Client: Which surface of the target does the binder cover?

Consultant: A mostly helical patch, with adjoining loops, on a seed plant protein annotated as Conserved Oligomeric Golgi complex subunit 6 C-terminal domain-containing protein. All structures and binding effects discussed here are computed, not measured.

Client: Here is the target: MHISTLVDREVESILERCGMLNKVSYIRNHLKKHSQSEIVLKEEFDLSKPLAEVEEMSLSSVSESLKFFFGLVAGSEGALPEFQQLQVPQLRTEVCSRVSRVLAESYELVYNAVLDPENGYLEPKTVLRHSPDQIRTILGI

And the starting 64-residue minibinder: SSDEEDERRWNRAKRRLVRLLESEDDSEDAKRLKKEILEVMREVAERNSSFKEHYEKFKKMLSQ

Backbone model:
Amino acid sequence: MHISTLVDREVESILERCGMLNKVSYIRNHLKKHSQSEIVLKEEFDLSKPLAEVEEMSLSSVSESLKFFFGLVAGSEGALPEFQQLQVPQLRTEVCSRVSRVLAESYELVYNAVLDPENGYLEPKTVLRHSPDQIRTILGI
Amino acid sequence: SSDEEDERRWNRAKRRLVRLLESEDDSEDAKRLKKEILEVMREVAERNSSFKEHYEKFKKMLSQ
């Protein structure tokens, strides 16, 4: 199994367990729609409203997902389950570092989306407890 | 090995510190414990230079 495949699977697993995988997708598609001059409607994503009015992206839904995300990041005993079986310490460290960087990027995407006043979030600071720099510090990157 | 012991000590200190940050406990006992944990992290960083940059980041985070 290639290292990049292991990293991708682990990131996807973590983001799915905390409910952030779909949220990251919504935000990315929302950003793409704003950069296009032509309206292309996809039935799967409702991009015509502010993000805060989309049920998946409501402040309460985001708040719950961020609580799960921090619980996974803070509660780890120093190793993620799948790469604990790697017997080469340098490989284990590299996989952890790459997973952490992608997790931090995903957090920052959500953080910026919630903080952006055009997305319709009222009182974003009630949900955003940590800056992206603080998350990177906690993840050791 | 000595490097493995430094890593174990660092990781335990980090877990304890992050849990305190999540608890929102502002008591004097919590403040004292945060300082004690940061001191453990400083000791590890003095022994093992690979933790020096990480220690400075945690010190900065707690000073805010």

Where do they meet?

Consultant: The binder's first helix and following loop meet target Phe70, Ala74, Glu77, Arg129 and Ile138. Its third helix lies along target Gln134, Thr137, Gly140 and Ile141. Each design is compared with the parent, the best binder so far, and all mutations are in the binder.

Client: What does p.Glu22Arg + p.Phe58Ala + p.Met61Leu do?

Consultant: It ranks far lower, with no reliable binding mode. In the parent, Glu22 lies against target Phe70 and makes a backbone hydrogen bond with target Arg129, while Phe58 and Met61 cover target Thr137 and Gln134. Like charges meeting or the lost ring could be responsible.

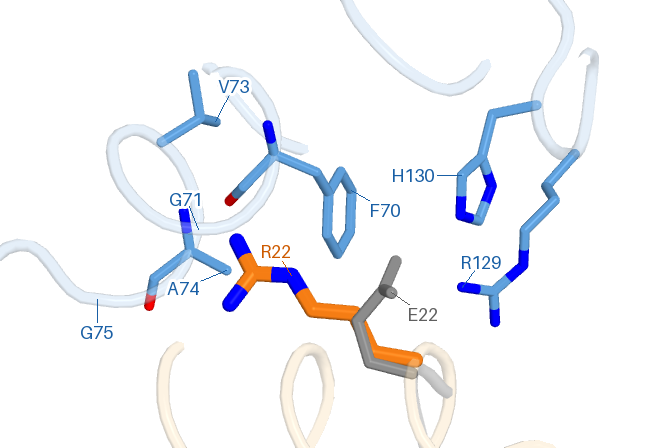
p.Glu22Arg overlaid on the parent's pose near target Phe70 and Arg129, with the old side chain gray, the new orange and target residues blue. Only one of the repeated predictions is pictured each time, with dashes for its possible hydrogen bonds; the text follows the consensus of the predictions, so the two can differ.

Client: And p.Lys14Val + p.Met61Thr?

Consultant: The calculation strongly disfavors it and cannot place it confidently. Lys14, in the first helix, hydrogen-bonds to the backbone of target Ile138, which valine's side chain cannot do. Threonine also has less reach than Met61 toward target Gln134.

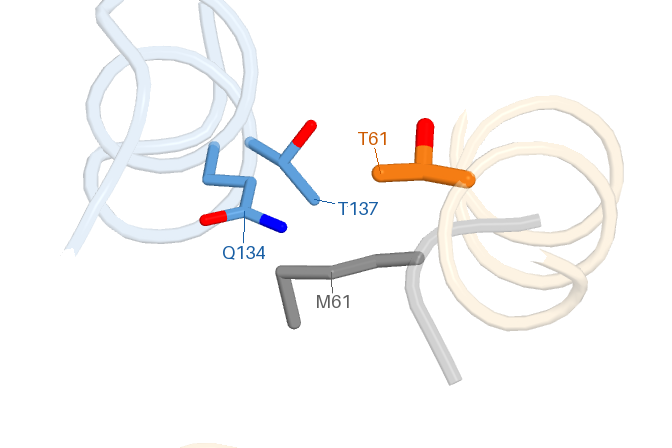
p.Met61Thr overlaid on the parent's pose, beside target Gln134 and Thr137.

Client: How about p.Glu22Leu + p.Ser23Ala + p.His54Leu?

Consultant: That is predicted to be neutral. Leu22 gives up the bond with target Arg129 but contacts target Phe70, Ala74, His130 and Ile138. Leu54 only grazes target Gly140, where histidine rested, and position 23 has no lasting contact either way. A gain and a loss may cancel, and the parent stays.

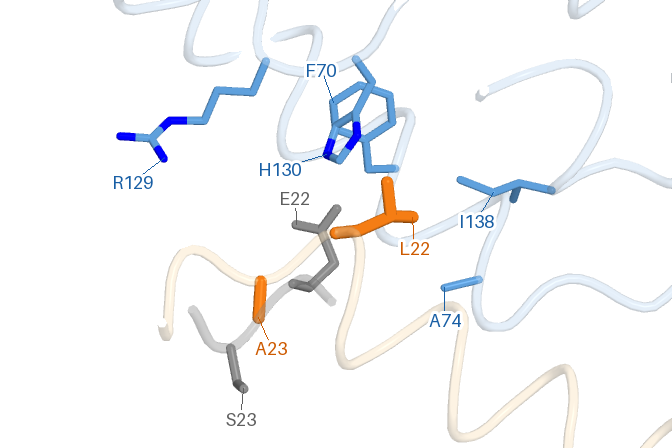
p.Glu22Leu + p.Ser23Ala with target Phe70, Ala74, Arg129, His130 and Ile138.

Client: What about p.Lys14Met + p.Arg15Gln?

Consultant: The pair is predicted to be very harmful, leaving the pose uncertain. Methionine cannot donate Lys14's hydrogen bond to target Ile138, and uncharged glutamine cannot keep Arg15's salt bridge with target Glu77. Either loss could matter.

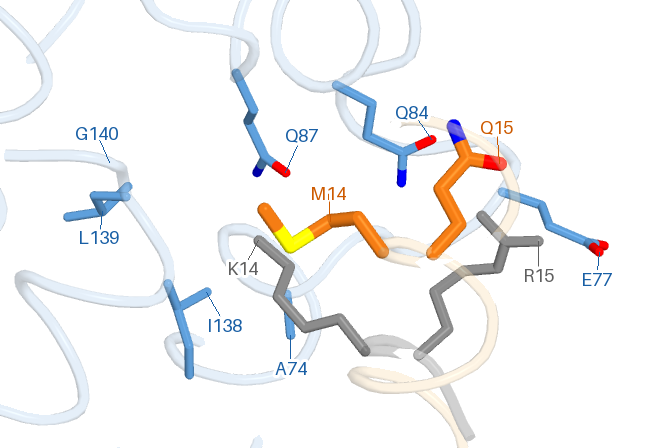
p.Lys14Met + p.Arg15Gln with target Ala74, Glu77 and Ile138.

Client: Take p.Leu21Thr + p.Phe58Tyr + p.Gln64Asn.

Consultant: This ranks much lower, without a dependable pose. The parent's Leu21 and terminal Gln64 only brush target Arg129 and Gln134, whereas Phe58 sits on target Thr137. Tyrosine's hydroxyl may fit poorly, or threonine may weaken the first helix.

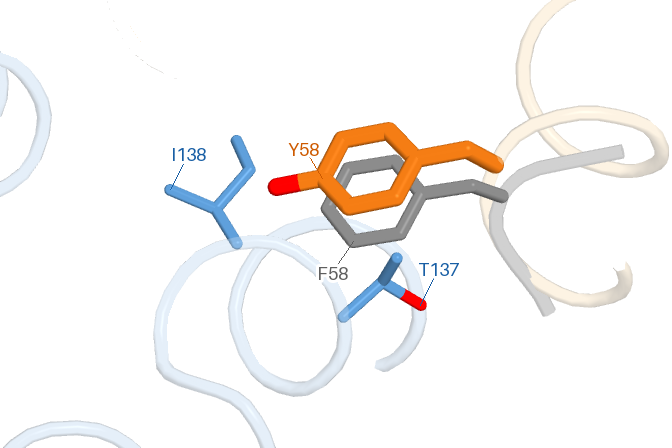
p.Phe58Tyr beside target Thr137 and Ile138.

Client: How does p.Lys14Ser + p.Arg19Val fare?

Consultant: It is heavily disfavored by the calculation, and no convincing complex emerges. Serine may be too short to bond to target Ile138 as Lys14 does. Arg19 only skims target Glu77, but valine removes a complementary charge and suits helices less well.

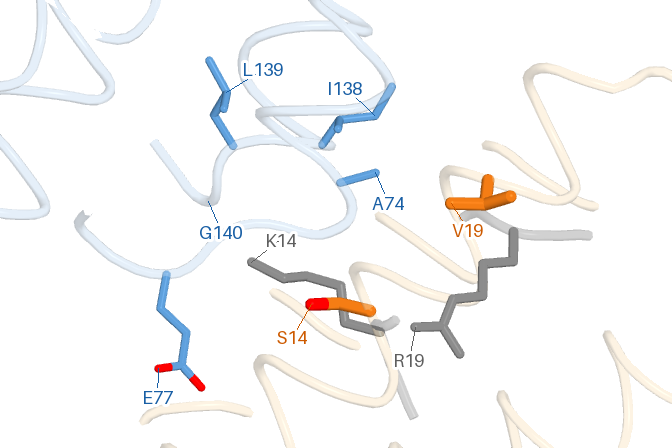
p.Lys14Ser + p.Arg19Val with target Ala74, Glu77 and Ile138.

Client: And p.Glu24Leu + p.Phe58Gln?

Consultant: These are predicted to be highly deleterious, with the binder's position unresolved. Leucine cannot make the salt bridge between loop residue Glu24 and target Arg129, and glutamine replaces the ring against target Thr137 with a polar group.

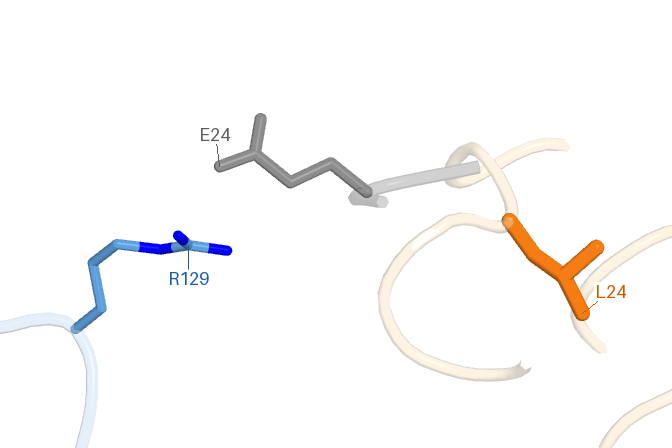
p.Glu24Leu overlaid on the parent's pose, beside target Arg129.

Client: What comes of p.Arg19Gln + p.Leu21Glu + p.Phe58Asp?

Consultant: It ranks far below the parent and has no trustworthy pose. Arg19 and Leu21 touch the target only lightly, but putting charges in place of Leu21 and of Phe58, which covers target Thr137, could disturb both fold and interface.

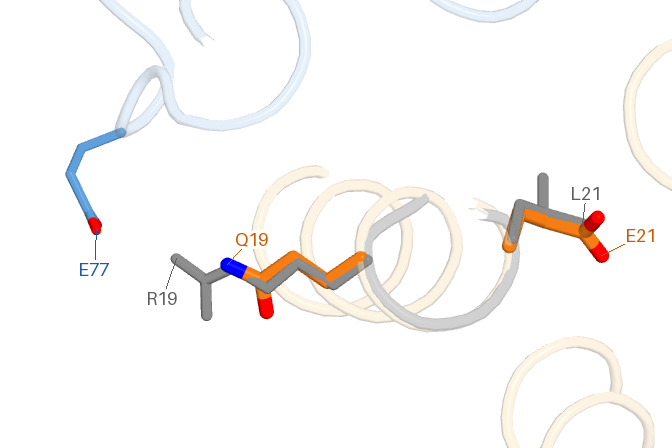
p.Arg19Gln + p.Leu21Glu overlaid on the parent's pose, near target Glu77.

Client: What about p.Val18Ala + p.Glu22Leu?

Consultant: This is favored by the calculation and becomes the parent. Val18 contacted target Phe70, Ala74 and Ile138, and alanine keeps only Ala74. Leu22, one helical turn away, covers those residues and target His130. Leucine suits this largely hydrophobic patch, and alanine may give it room, although the earlier neutral design with Leu22 also differed elsewhere.

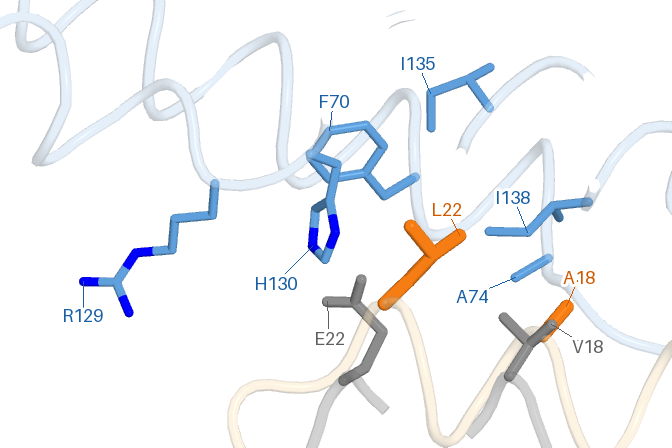
p.Val18Ala + p.Glu22Leu with target Phe70, Ala74, His130 and Ile138.

Client: From there, p.Leu22His + p.Lys57Asn?

Consultant: It ranks lower. His22 contacts target Lys67 and Phe70 and makes a backbone hydrogen bond with target Arg129, but loses leucine's contacts with Ala74, His130 and Ile138. In the third helix, Asn57 hardly reaches target Thr137, where lysine lay. Both changes plausibly thin the packing.

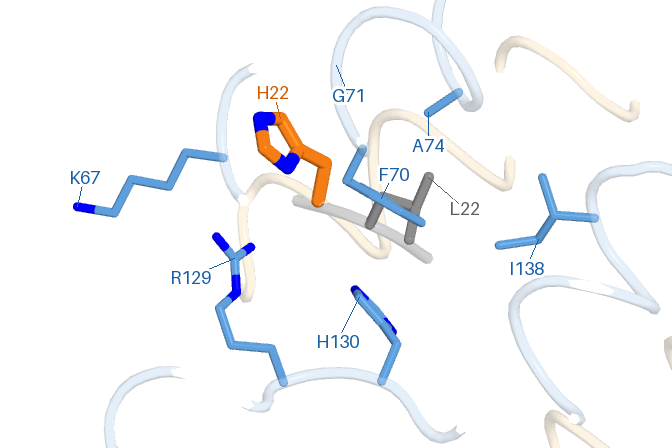
p.Leu22His with target Lys67, Phe70, Ala74, Arg129, His130 and Ile138.

Client: And p.Lys14Asn + p.Lys57Arg?

Consultant: The pair is predicted to be beneficial and is carried forward. In this parent, Lys14 merely brushes target Ile138, Leu139 and Gly140; Asn14 restores the hydrogen bond to the Ile138 backbone. Arg57 stays on target Thr137 and adds hydrogen bonds to the backbone of target Arg136 and Ile141. Amide and guanidinium donors suit exposed backbone oxygens, so both may contribute.

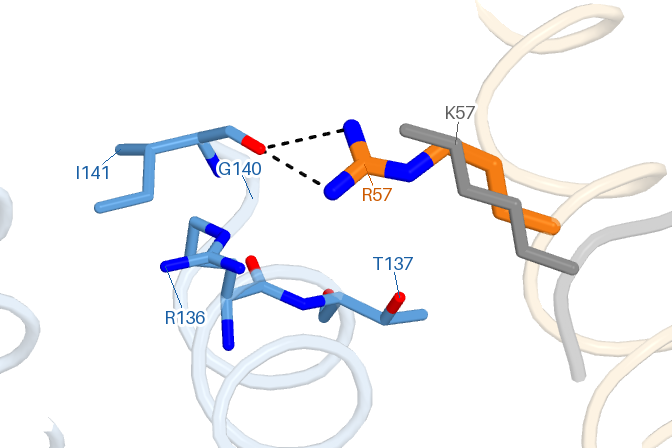
p.Lys57Arg with target Arg136, Thr137, Gly140 and Ile141.

Client: What does p.Glu7Asp + p.Ser50Ala do?

Consultant: It is predicted to be harmless, but no better, so the parent is unchanged. Neither position, in the first and third helices respectively, contacts the target consistently before or after.

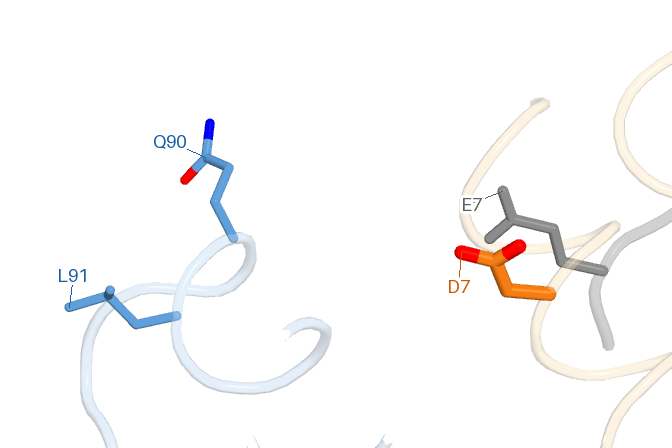
p.Glu7Asp with target Gln90 and Leu91.

Client: How about p.Glu24Trp + p.Met61Thr?

Consultant: The calculation disfavors it by a wide margin. Trp24 lies against target Val127 and Arg129 but forfeits the salt bridge. Thr61 keeps target Gln134 and swaps packing on Thr137 for a hydrogen bond. Binder Leu21 gains a backbone hydrogen bond with target His130, while His54 leaves target Gly140. The new contacts apparently do not repay the losses.

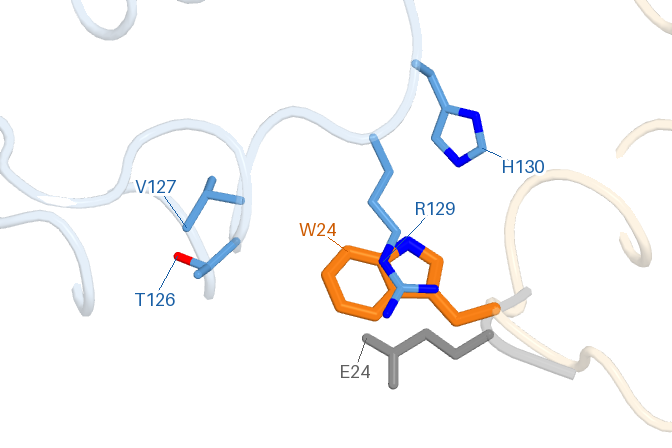
p.Glu24Trp with target Val127, Arg129 and His130.

Client: And p.Glu7Pro + p.Arg57Lys + p.Met61Ala?

Consultant: That ranks much lower. Lys57 keeps target Thr137 and the bond to Ile141 but loses the one to Arg136. Ala61 makes a backbone hydrogen bond with target Gln134, yet lacks methionine's packing on Gln134 and Thr137. Pro7 stays off the target but may distort its helix.

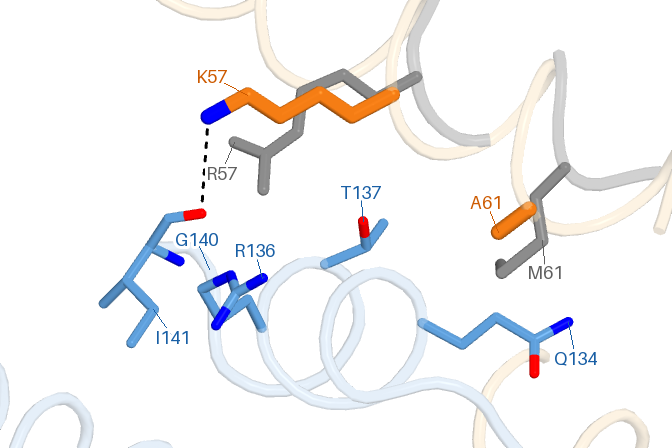
p.Arg57Lys + p.Met61Ala with target Gln134, Arg136, Thr137 and Ile141.

Client: Take p.Glu7Leu + p.Leu21Lys.

Consultant: It is predicted to be severely deleterious, with no settled pose. The contacts do not explain this: Glu7 has no stable partner, and Leu21 only grazes target His130. Lysine might be unwelcome near target Arg129.

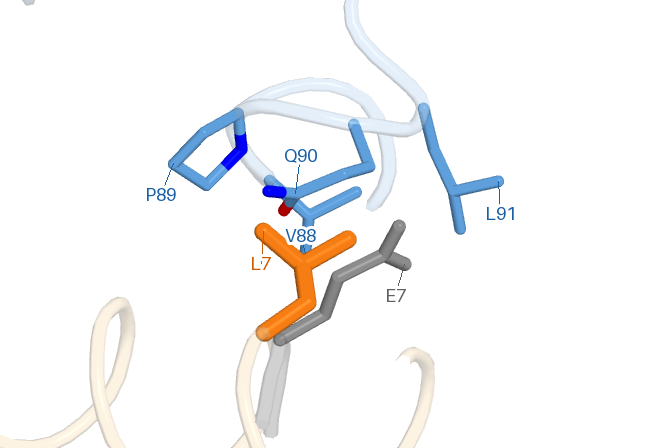
p.Glu7Leu overlaid on the parent's pose, with target Val88, Pro89, Gln90 and Leu91.

Client: What about p.Leu21Met + p.Leu22Asn + p.Arg57Gly?

Consultant: The set is predicted to be very harmful, and its placement is unreliable. Polar asparagine replaces Leu22 against target Phe70, Val73, His130 and Ile138, while glycine removes the side chain that bonds to target Arg136 and Ile141. These probably matter more than the mild change at position 21.

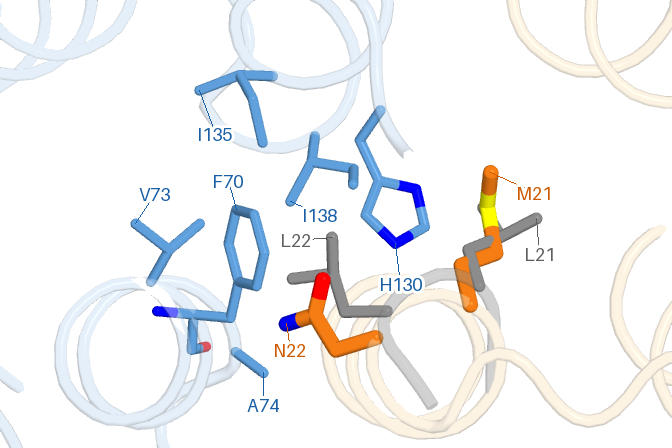
p.Leu21Met + p.Leu22Asn overlaid on the parent's pose, near target Phe70, Val73, His130 and Ile138.

Client: And p.Leu21Phe + p.Ala30Gly + p.Ile37Ser?

Consultant: It ranks higher and becomes the parent. Where leucine grazed target His130, Phe21 rests on His130 and Gln134, plausibly helped by its broad ring. Binder Leu22 gains a backbone hydrogen bond with target His130, Glu24 also meets His130, and Met61 reaches target Ile138. Positions 30 and 37, in the second helix, have no regular target contact, but indirect effects cannot be excluded.

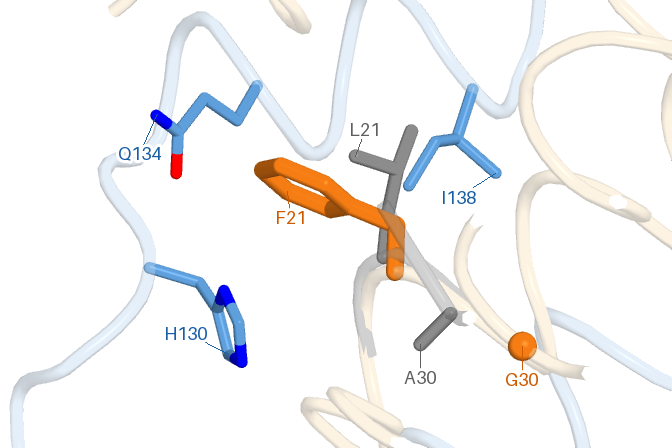
p.Leu21Phe + p.Ala30Gly with target His130, Gln134 and Ile138.

Client: Which design is best overall?

Consultant: That one, which ranks far above the start and has a confidently predicted interface. It carries p.Lys14Asn + p.Val18Ala + p.Leu21Phe + p.Glu22Leu + p.Ala30Gly + p.Ile37Ser + p.Lys57Arg.

Its sequence is: SSDEEDERRWNRANRRLARLFLSEDDSEDGKRLKKESLEVMREVAERNSSFKEHYERFKKMLSQ

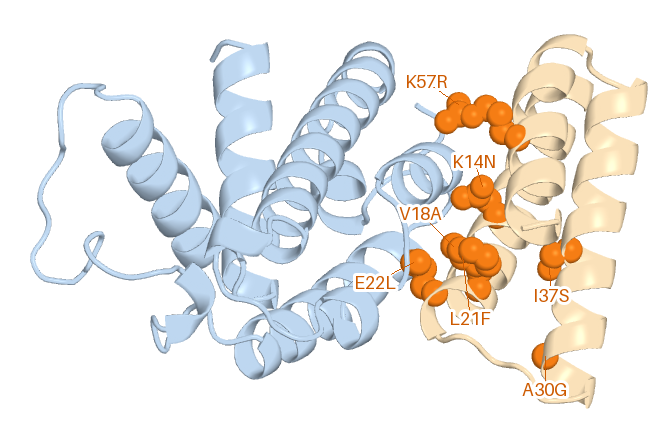
The final complex, with the target pale blue, the binder pale orange and side chains that differ from the start as orange spheres.

Client: So what does this target want from a binder?

Consultant: The predictions favor a nonpolar center: small Ala18 and larger Leu22 over target Ala74, Phe70 and Ile138, aromatic Phe21 on target His130 and Gln134, and bulky Phe58 and Met61 along target Thr137 and Ile138. Around it, they favor donors to the target backbone, Asn14 for Ile138 and Arg57 for Arg136, and acidic Glu24 for target Arg129. Binder His54 and Arg15 rest on target Gly140 and Gly75; Arg15's starting salt bridge is absent from this design.

They argue against charged or polar residues at binder positions 21 and 22, losing the charge at 24, shortening 57, replacing Phe58 or Met61, and valine, methionine or serine at 14. Every design combines mutations, so each single-position preference remains an inference.